# A nanobody against the helical face of FliS

A lysine stands out from one helix of FliS, its positive charge set beside greasy leucines. This flagellar protein from Cellvibrionaceae is the target, and the binder is a nanobody. All structures and binding outcomes here are computed; none has been measured.

Target sequence: MGVQQTQAAVSMAKAGDDISPHQVISLLLEGALERIHQAKRSLENSDQENFDLLVLKTIGILNGLRASLNFEQGGEIATNLDALYDYVAAQLQTAPDEDKLVEASALLSQVKSGWDGIAPSAN

Starting nanobody: QVQLVESGGGLVQAGGSLRLSCAASGSSLNPFMMGWYRQAPGKQRELVAAITSEGRTNYADSVKGRFTLSRDNAKNTVYLQMNSLKPEDTAVYYCNVEGIYEYWGQGTQVTVSS

Predicted structure:
């Protein structure tokens, strides 16, 4: 997966408050990963209410990431990312399962690593 | 940049009803989740109800069947209808809006007298 292709596959969200479109996607990916981490801890602590809330929050972030995709310029990469986000959301909606949380975290971490490897130009 | 306008708190007799509303403005991104938390004196802040932009809800067990959360996406506004109120519902209720960043309202007092 080339760095330029990854950037072309994701629509740049319009930045507000001095954050770049690149940073918006990075923050969304980081936010999703943090909520999955917290969901794992909630599952370990048998805190079902907090677990359910964190899953809902994560799905909301994934929907935002899907909404940011540029299918016209991103082609197959945008389609693959959309399918990945959809898959992660579907896995999180099933019964609580630590293995599914670990998989979701691994998949989104790989996306974030690729995205963060695109250095934004010195502004 | 995001502003939250809360309304609807107050004093009510047990068994009564209140309706809270919270309007979010100033963001160019649609919030992923909106809802309400509450904090009673000496207790930790706890979830009351949350709703996604797609309308999926999550309620605390203590309020299920009594509270109903709804959302108007065009106005970025959530409404919490609180029925069959109990003294245990007495707390400061905080609007919560989550998108790229998380925002909290200043809180509105709900007091349920017996």
């Amino acid at each position: 997966m080339g760095v330029q292709q990854t950037q072309a596959a994701v629509s740049m969200a319009k930045a507000g408050d001095d954050i770049s479109p690149h940073q918006v996607i990075s923050l969304l990916l980081e936010g999703a990963l943090e909520r999955i981490h917290q969901a794992k801890r909630s599952l370990e602590n048998s805190d079902q209410e907090n677990f359910d809330l964190l899953v809902l929050k994560t799905i909301g972030i994934l929907n935002g990431l899907r909404a940011s995709l540029n299918f016209e310029q991103g082609g197959e990469i945008a389609t693959n990312l959309d399918a990945l986000y959809d898959y992660v959301a579907a896995q999180l909606q099933t019964a609580p399962d630590e293995d599914k949380l670990v998989e979701a975290s691994a998949l989104l971490s790989q996306v974030k690593s690729g995205w963060d490897g695109i250095a934004p130009s010195a502004n | 940049q995001v502003q939250l306008v809360e309304s609807g708190g107050g004093l009510v007799q047990a068994g009564g009803s209140l309706r809270l509303s919270c309007a979010a403005s100033g963001s160019s991104l649609n919030p992923f989740m909106m809802g309400w938390y509450r904090q009673a004196p000496g207790k930790q802040r706890e979830l009351v109800a949350a709703i996604t932009s797609e309308g999926r809800t999550n309620y605390a067990d203590s309020v299920k069947g009594r509270f109903t959360l709804s959302r108007d996406n065009a106005k970025n506004t959530v409404y919490l209808q609180m029925n069959s109120l109990k003294p245990e519902d007495t707390a400061v209720y905080y609007c919560n809006v989550e998108g790229i960043y998380e925002y909290w309202g200043q809180g509105t007092q709900v007091t349920v007298s017996s």

Numbering runs sequentially along each chain rather than following an antibody scheme. Each step makes several replacements in the incumbent, the best design so far, so no single replacement can take the credit or blame. Replacements are always in the binder.

## The helices around target K57

Problem: Does F32→L + T57→H + E98→A help or hurt predicted binding?

Solution: It hurts greatly, and the variant cannot be placed reliably on FliS. In the incumbent, binder F32 rests against target L28, G60, I61 and G64, binder E98 forms salt bridges with target R35 and K57, and binder T57 only grazes target L56. Shrinking two contacting side chains at once may remove too much support.

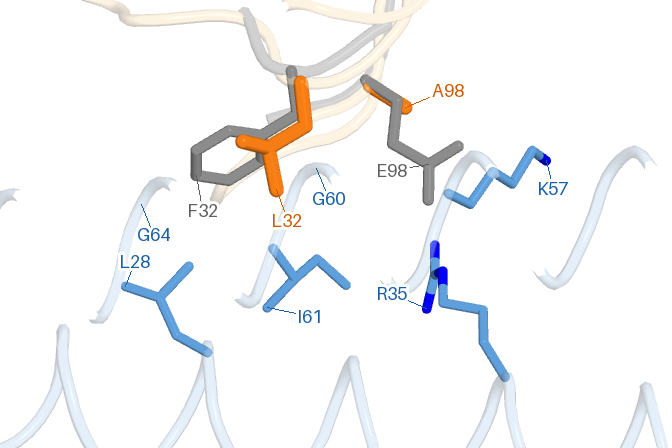
F32→L and E98→A are overlaid on the earlier pose near target R35, K57 and I61, with old side chains gray, new ones orange and target residues blue. Dashes in these pictures mark polar contacts in a single prediction; the text goes by what most predictions agree on, which may be fewer bonds.

Problem: Is M33→Q + T57→Y + E98→W predicted to retain, exceed or fall short of the incumbent's binding?

Solution: It falls far short, with no dependable pose. Binder M33 lies against target L56 and K57, where glutamine would be less greasy. Tryptophan may be too bulky for the space by target R35.

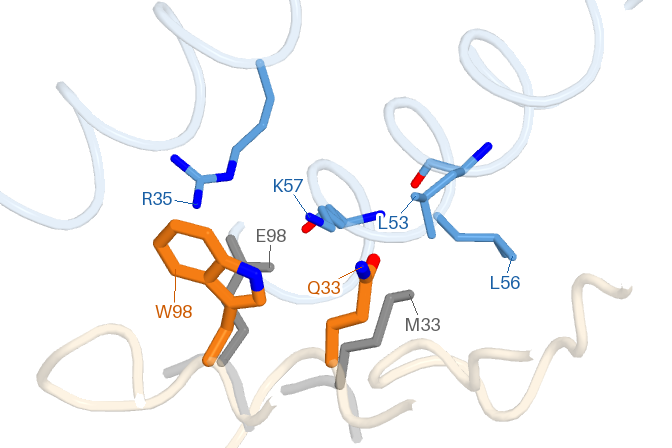
E98→W and M33→Q are overlaid on the earlier pose by target R35, L56 and K57.

Problem: In brief, what is the expected effect of S28→L + F32→H + E98→M?

Solution: Binding is expected to diminish sharply, and the pose is uncertain. Binder S28 has no lasting contact to lose. Histidine would bring polar atoms to the nonpolar patch around target I61, while methionine gives up the salt bridges.

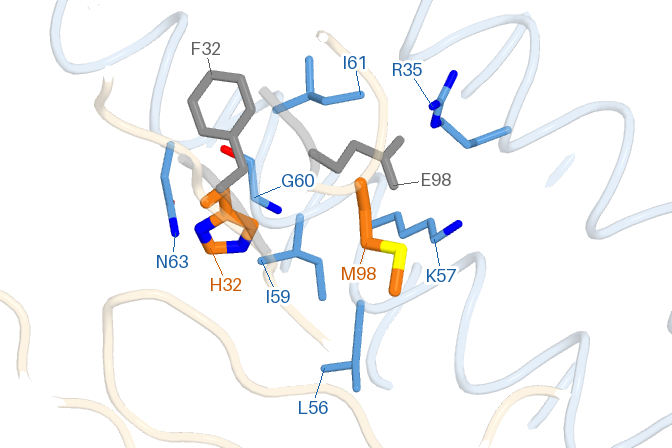
F32→H and E98→M are overlaid on the earlier pose near target R35, K57, G60 and I61.

## The nonpolar patches at target L56 and L27

Problem: Does T52→I + R56→N + I100→V help or hurt in the model?

Solution: It helps greatly, and this variant becomes the incumbent. Binder I52 keeps threonine's contact with target L56 and adds I59, plausibly because a wholly hydrocarbon side chain suits that pair. Binder N56 merely brushes target L56, which arginine leaned on. The pose shifts: binder V100 keeps target L27 and trades V24 for M12 and L28, while binder P31 gains target N63, G64 and A67.

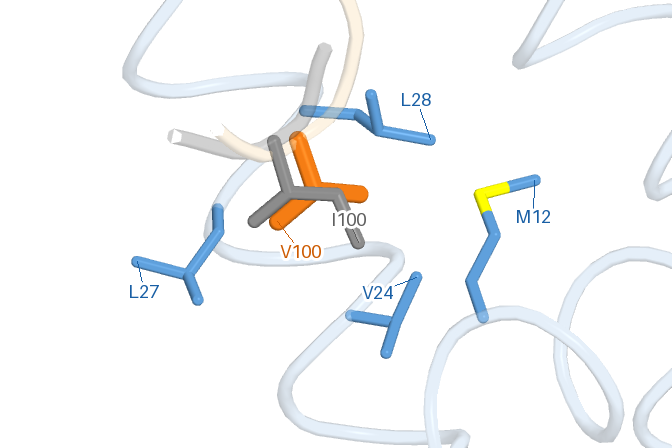
I100→V is shown with target M12, V24, L27 and L28.

Problem: Does the computed binding of E54→Y + V100→P + Y101→P retain, exceed or fall short of the incumbent's?

Solution: It falls far short, in a different pose. Binder E54's hydrogen bond to target N63 disappears, and the tyrosine lands on target P21, V24 and S68. Binder P100 hardly reaches target L27, and P101 loses target I19. Consecutive prolines may bend CDR3 away from this patch.

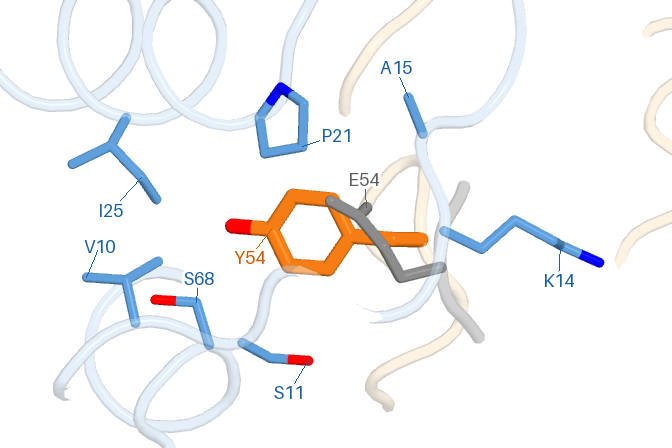
E54→Y is shown near target P21 and S68, with the old binder overlaid on the new pose.

## The surface between target R35 and I61

Problem: What is M33→V + E98→L + G99→I expected to do to binding?

Solution: It is expected to enhance binding, and the variant takes over as incumbent. Binder L98 gives up glutamate's salt bridges and nestles against target R35 and I61, so a charge is not required here. Arginine's hydrocarbon stem can make a good partner for leucine. Binder V33 keeps target K57 but loses L53 and L56, and I99, like the glycine before it, only skims target L28.

As the pose shifts, binder S28 gains a hydrogen bond to the target K14 backbone, I52 reaches target G60, and P31 loses its recent contacts.

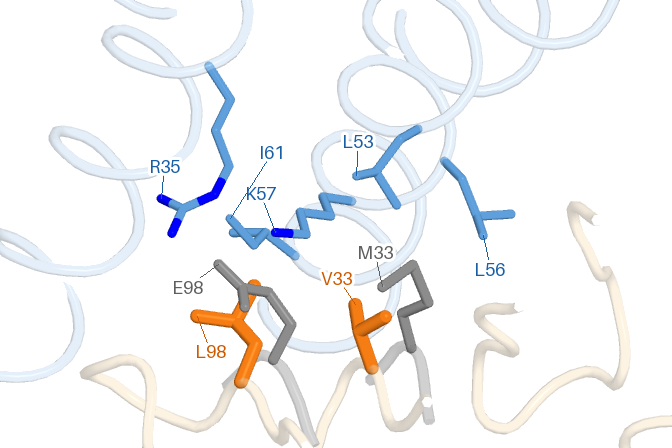
E98→L and M33→V are shown with target R35, K57 and I61.

## The target's K14 loop and the edges of the site

Problem: Is S27→W + S28→Y + A50→I predicted to help or hurt?

Solution: It hurts. Binder W27, previously out of contact, covers target A15, G16 and I19, and I50 sits more firmly than alanine on target L53 and L56. But Y28 loses the bond to target K14, and the shifted pose pulls binder N58 off target D52 and L56. The added bulk apparently fails to repay those losses.

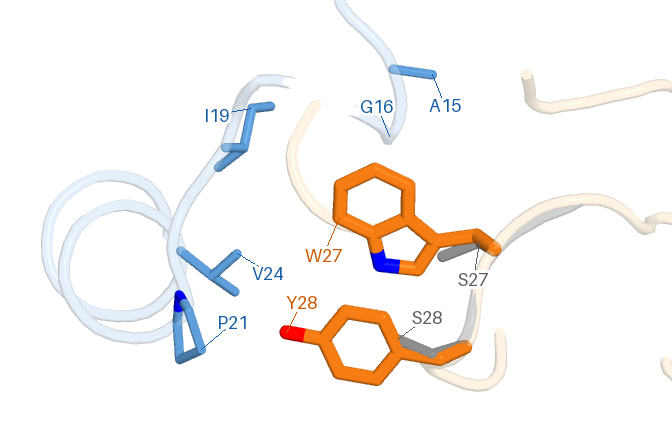
S27→W and S28→Y are shown near target A15, I19 and V24, with the old binder overlaid on the new pose.

Problem: Should E54→Q + N56→Y + L98→W + Y101→V retain, exceed or fall short of the incumbent's modelled binding?

Solution: It falls far short, and no trustworthy pose emerges. The replacements alter binder E54's hydrogen bond to target N63, enlarge a residue that scarcely meets target L56, and remove the ring resting on target I19. Tryptophan at binder position 98 may again crowd target R35.

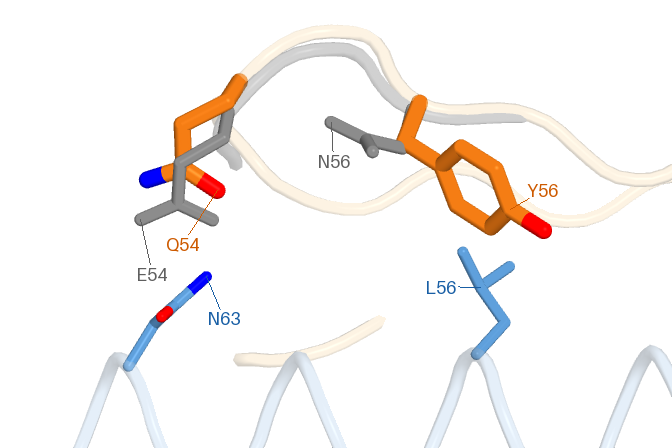
E54→Q and N56→Y are overlaid on the earlier pose beside target L56 and N63.

Problem: What effect on binding is expected from A50→V + N58→V + Y101→L?

Solution: Binding is expected to diminish. Binder V50 gains a firmer contact with target L53. V58 still touches target D52 and L56, but its side chain cannot make asparagine's hydrogen bond to the D52 backbone. Binder L101 leaves target I19, and the pose moves enough to break binder S28's bond to target K14.

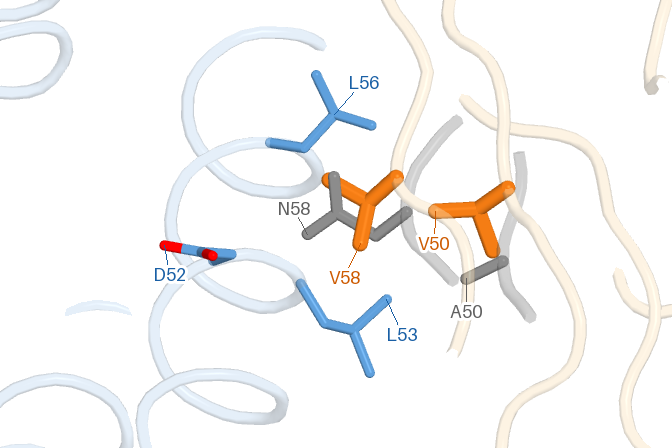
N58→V and A50→V are shown with target D52, L53 and L56.

Problem: Does S28→T + I52→T + E54→K help or hurt predicted binding?

Solution: It hurts greatly, leaving the pose unresolved. Threonine preserves the hydroxyl at binder position 28, but at 52 it undoes the isoleucine lying on target L56 and G60. Lysine reverses the charge beside target N63. Lost nonpolar contact is one plausible cause.

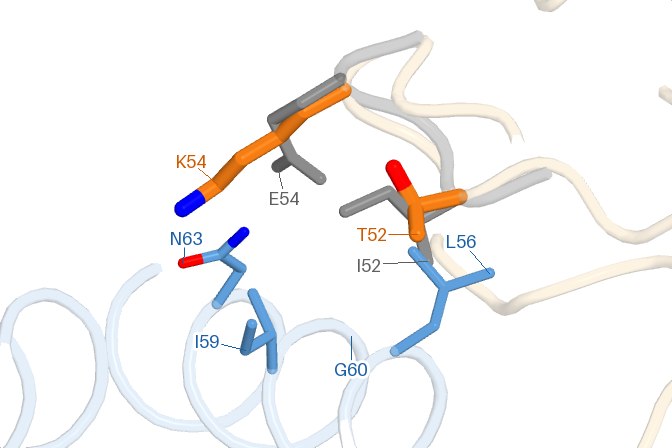
I52→T and E54→K are overlaid on the earlier pose by target L56, G60 and N63.

## Where CDR3 meets the target

Problem: Is S28→I + V100→P + E102→D computed to retain, exceed or fall short of the incumbent's binding?

Solution: It falls far short. In the incumbent, binder E102 forms salt bridges with target R35 and K57; the shorter aspartate reaches only R35. Binder I28 cannot make serine's bond to target K14, and N58 loses its contacts. P100 touches target I19, L27 and L28 in place of V24 and L27, so lost polar contacts seem the likelier explanation.

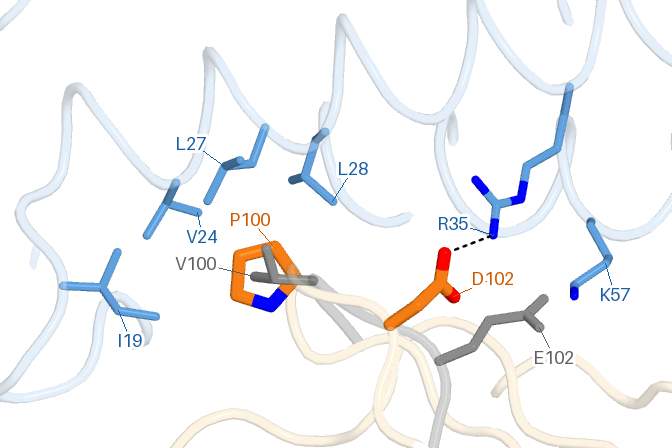
V100→P and E102→D are shown with target L27, L28, R35 and K57.

Problem: Briefly, how is N56→P + N96→S + V100→T + Y101→L expected to affect binding?

Solution: It is expected to diminish binding severely, with no reliable placement. Binder N56 and N96 contribute little contact. Threonine would put a hydroxyl against nonpolar target V24 and L27, and leucine removes the ring on target I19, either of which could loosen CDR3.

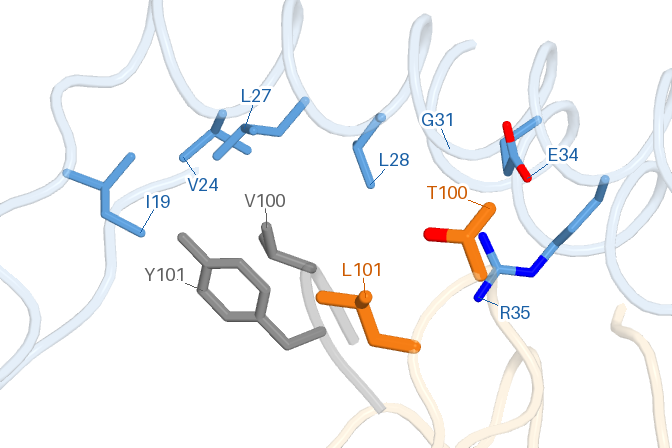
V100→T and Y101→L are overlaid on the earlier pose near target I19, V24 and L27.

## Where CDR1 meets the target

Problem: Does the model suggest that F32→N + E102→L + Y103→K helps or hurts?

Solution: It hurts greatly, and the pose cannot be trusted. Asparagine is a polar substitute for the ring on target L28, G60 and G64. Leucine cannot form salt bridges with target R35 and K57, a likely further cost. Binder Y103 only brushes target D17.

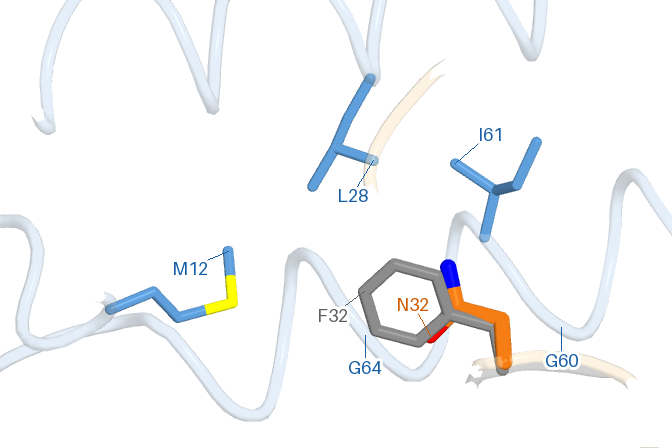
F32→N is overlaid on the earlier pose among target L28, G60, I61 and G64.

Problem: Is S28→T + N30→R + F32→P + E54→N predicted to retain, exceed or fall short of the incumbent's binding?

Solution: It exceeds it and becomes the incumbent. Binder T28 keeps the hydrogen bond to the target K14 backbone and adds a backbone-to-backbone bond, while S27 and L29 also bond to K14. The compact P32 sits on target G60 and I61, and its rigidity may help shape CDR1 for this pairing.

Binder position 30 stays out of contact, N54 loses the hydrogen bond to target N63, and N58 leaves target D52 and L56. Those lost contacts appear dispensable here.

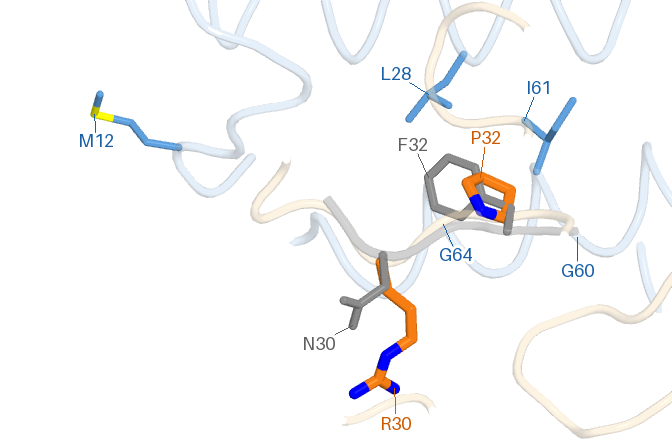
F32→P and N30→R are shown with target L28, G60, I61 and G64.

## The contacts at target R35, G60 and K14

Problem: What change in binding is expected with N96→S + L98→Y + E102→Q?

Solution: Binding is expected to diminish greatly, with no settled pose. Glutamine removes the charge that pairs with target R35 and K57, and tyrosine may overfill leucine's place between target R35 and I61. Binder N96 has only a glancing contact to lose.

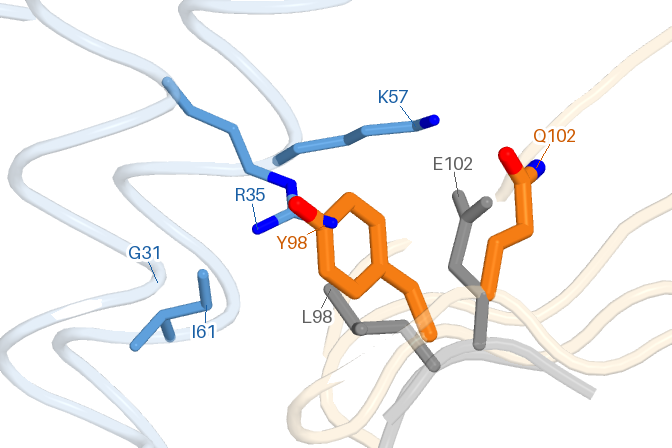
L98→Y and E102→Q are overlaid on the earlier pose by target R35, K57 and I61.

Problem: Is G26→Q + P32→Y + I52→G + L98→F computed to help or hurt?

Solution: It hurts greatly, and the binder's position is left in doubt. Glycine strips away the side chain covering target L56, I59 and G60, while two aromatic rings must fit near target I61. Binder G26 only skirts target A15 and G16. A cavity combined with crowding could explain the result.

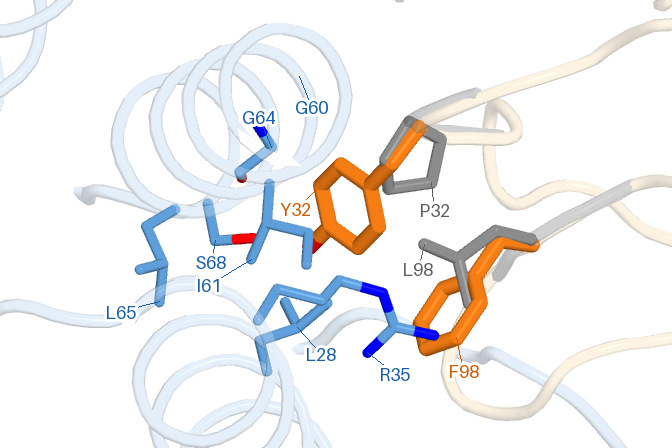
P32→Y and L98→F are overlaid on the earlier pose near target R35, G60 and I61.

Problem: Does G26→N + L29→Y + N96→D retain, exceed or fall short of the incumbent's predicted binding?

Solution: It falls short. Binder L29 touches target L28 and bonds to the K14 backbone, whereas tyrosine moves to target V24. In the shifted pose, binder S27 and T28 also lose bonds to target K14, which probably matters. Binder N26 makes no lasting contact, and D96 still just grazes target K57.

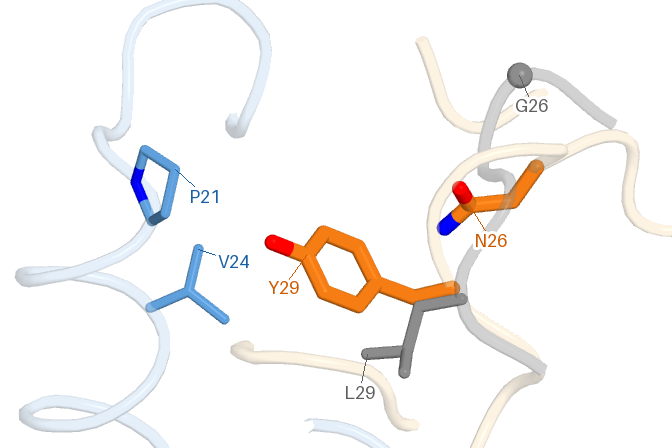
L29→Y and G26→N are shown near target P21 and V24, with the old binder overlaid on the new pose.

Problem: In short, what is the expected effect of N54→L + N96→Q + L98→I?

Solution: Binding is expected to diminish. Binder L54 gains contact with target N63, and Q96 remains marginal. I98 keeps target R35 but swaps I61 for K57. The pose shifts and binder S27 and T28 again lose bonds to target K14, though the contacts do not show which replacement causes this.

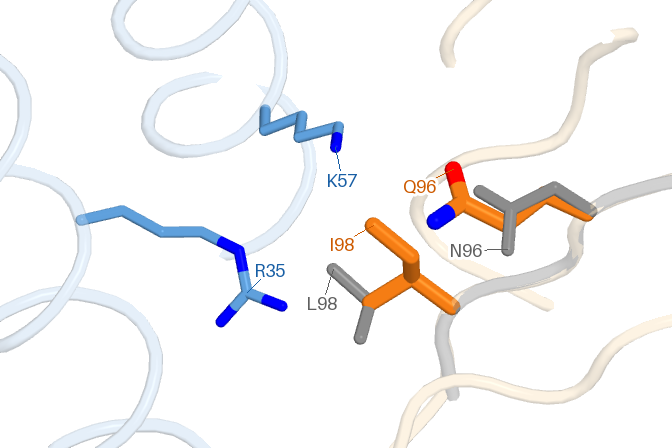
L98→I and N96→Q are shown by target R35 and K57, with the old binder overlaid on the new pose.

## The whole interface

The best design carries the replacements of steps 4, 6 and 14. Its interface is modelled with confidence, and its predicted binding is far better than the starting nanobody's.

Final nanobody: QVQLVESGGGLVQAGGSLRLSCAASGSTLRPPVMGWYRQAPGKQRELVAAIISNGNTNYADSVKGRFTLSRDNAKNTVYLQMNSLKPEDTAVYYCNVLIVYEYWGQGTQVTVSS

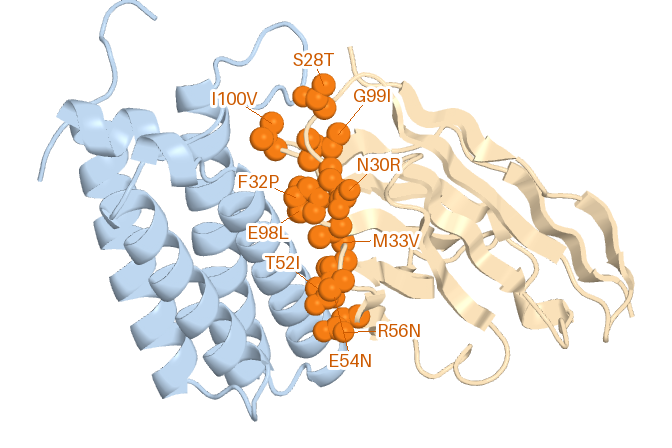
The final complex shows the target in pale blue, the binder in pale orange and the side chains that differ from the start as orange spheres.

The predictions favor aliphatic side chains of moderate size on the target's helices: binder I52 on L56, I59 and G60, P32 on G60 and I61, L98 between R35 and I61, and V100 on V24, L27 and L28. They also favor a ring at binder position 101, where tyrosine covers target I19 and L27.

Two polar anchors complete the site. Binder E102 has the charge and length to reach both target R35 and K57, and binder V33 and Y37 also meet K57. Binder S27, T28 and L29 hydrogen-bond to the target K14 backbone, with a small hydroxyl-bearing residue favored at 28.

With the caution that replacements always come in groups, the predictions argue against aromatics at binder position 98, polar residues at 32 or 52, proline at 100, shortening or neutralizing E102, and changes that pull CDR1 away from target K14.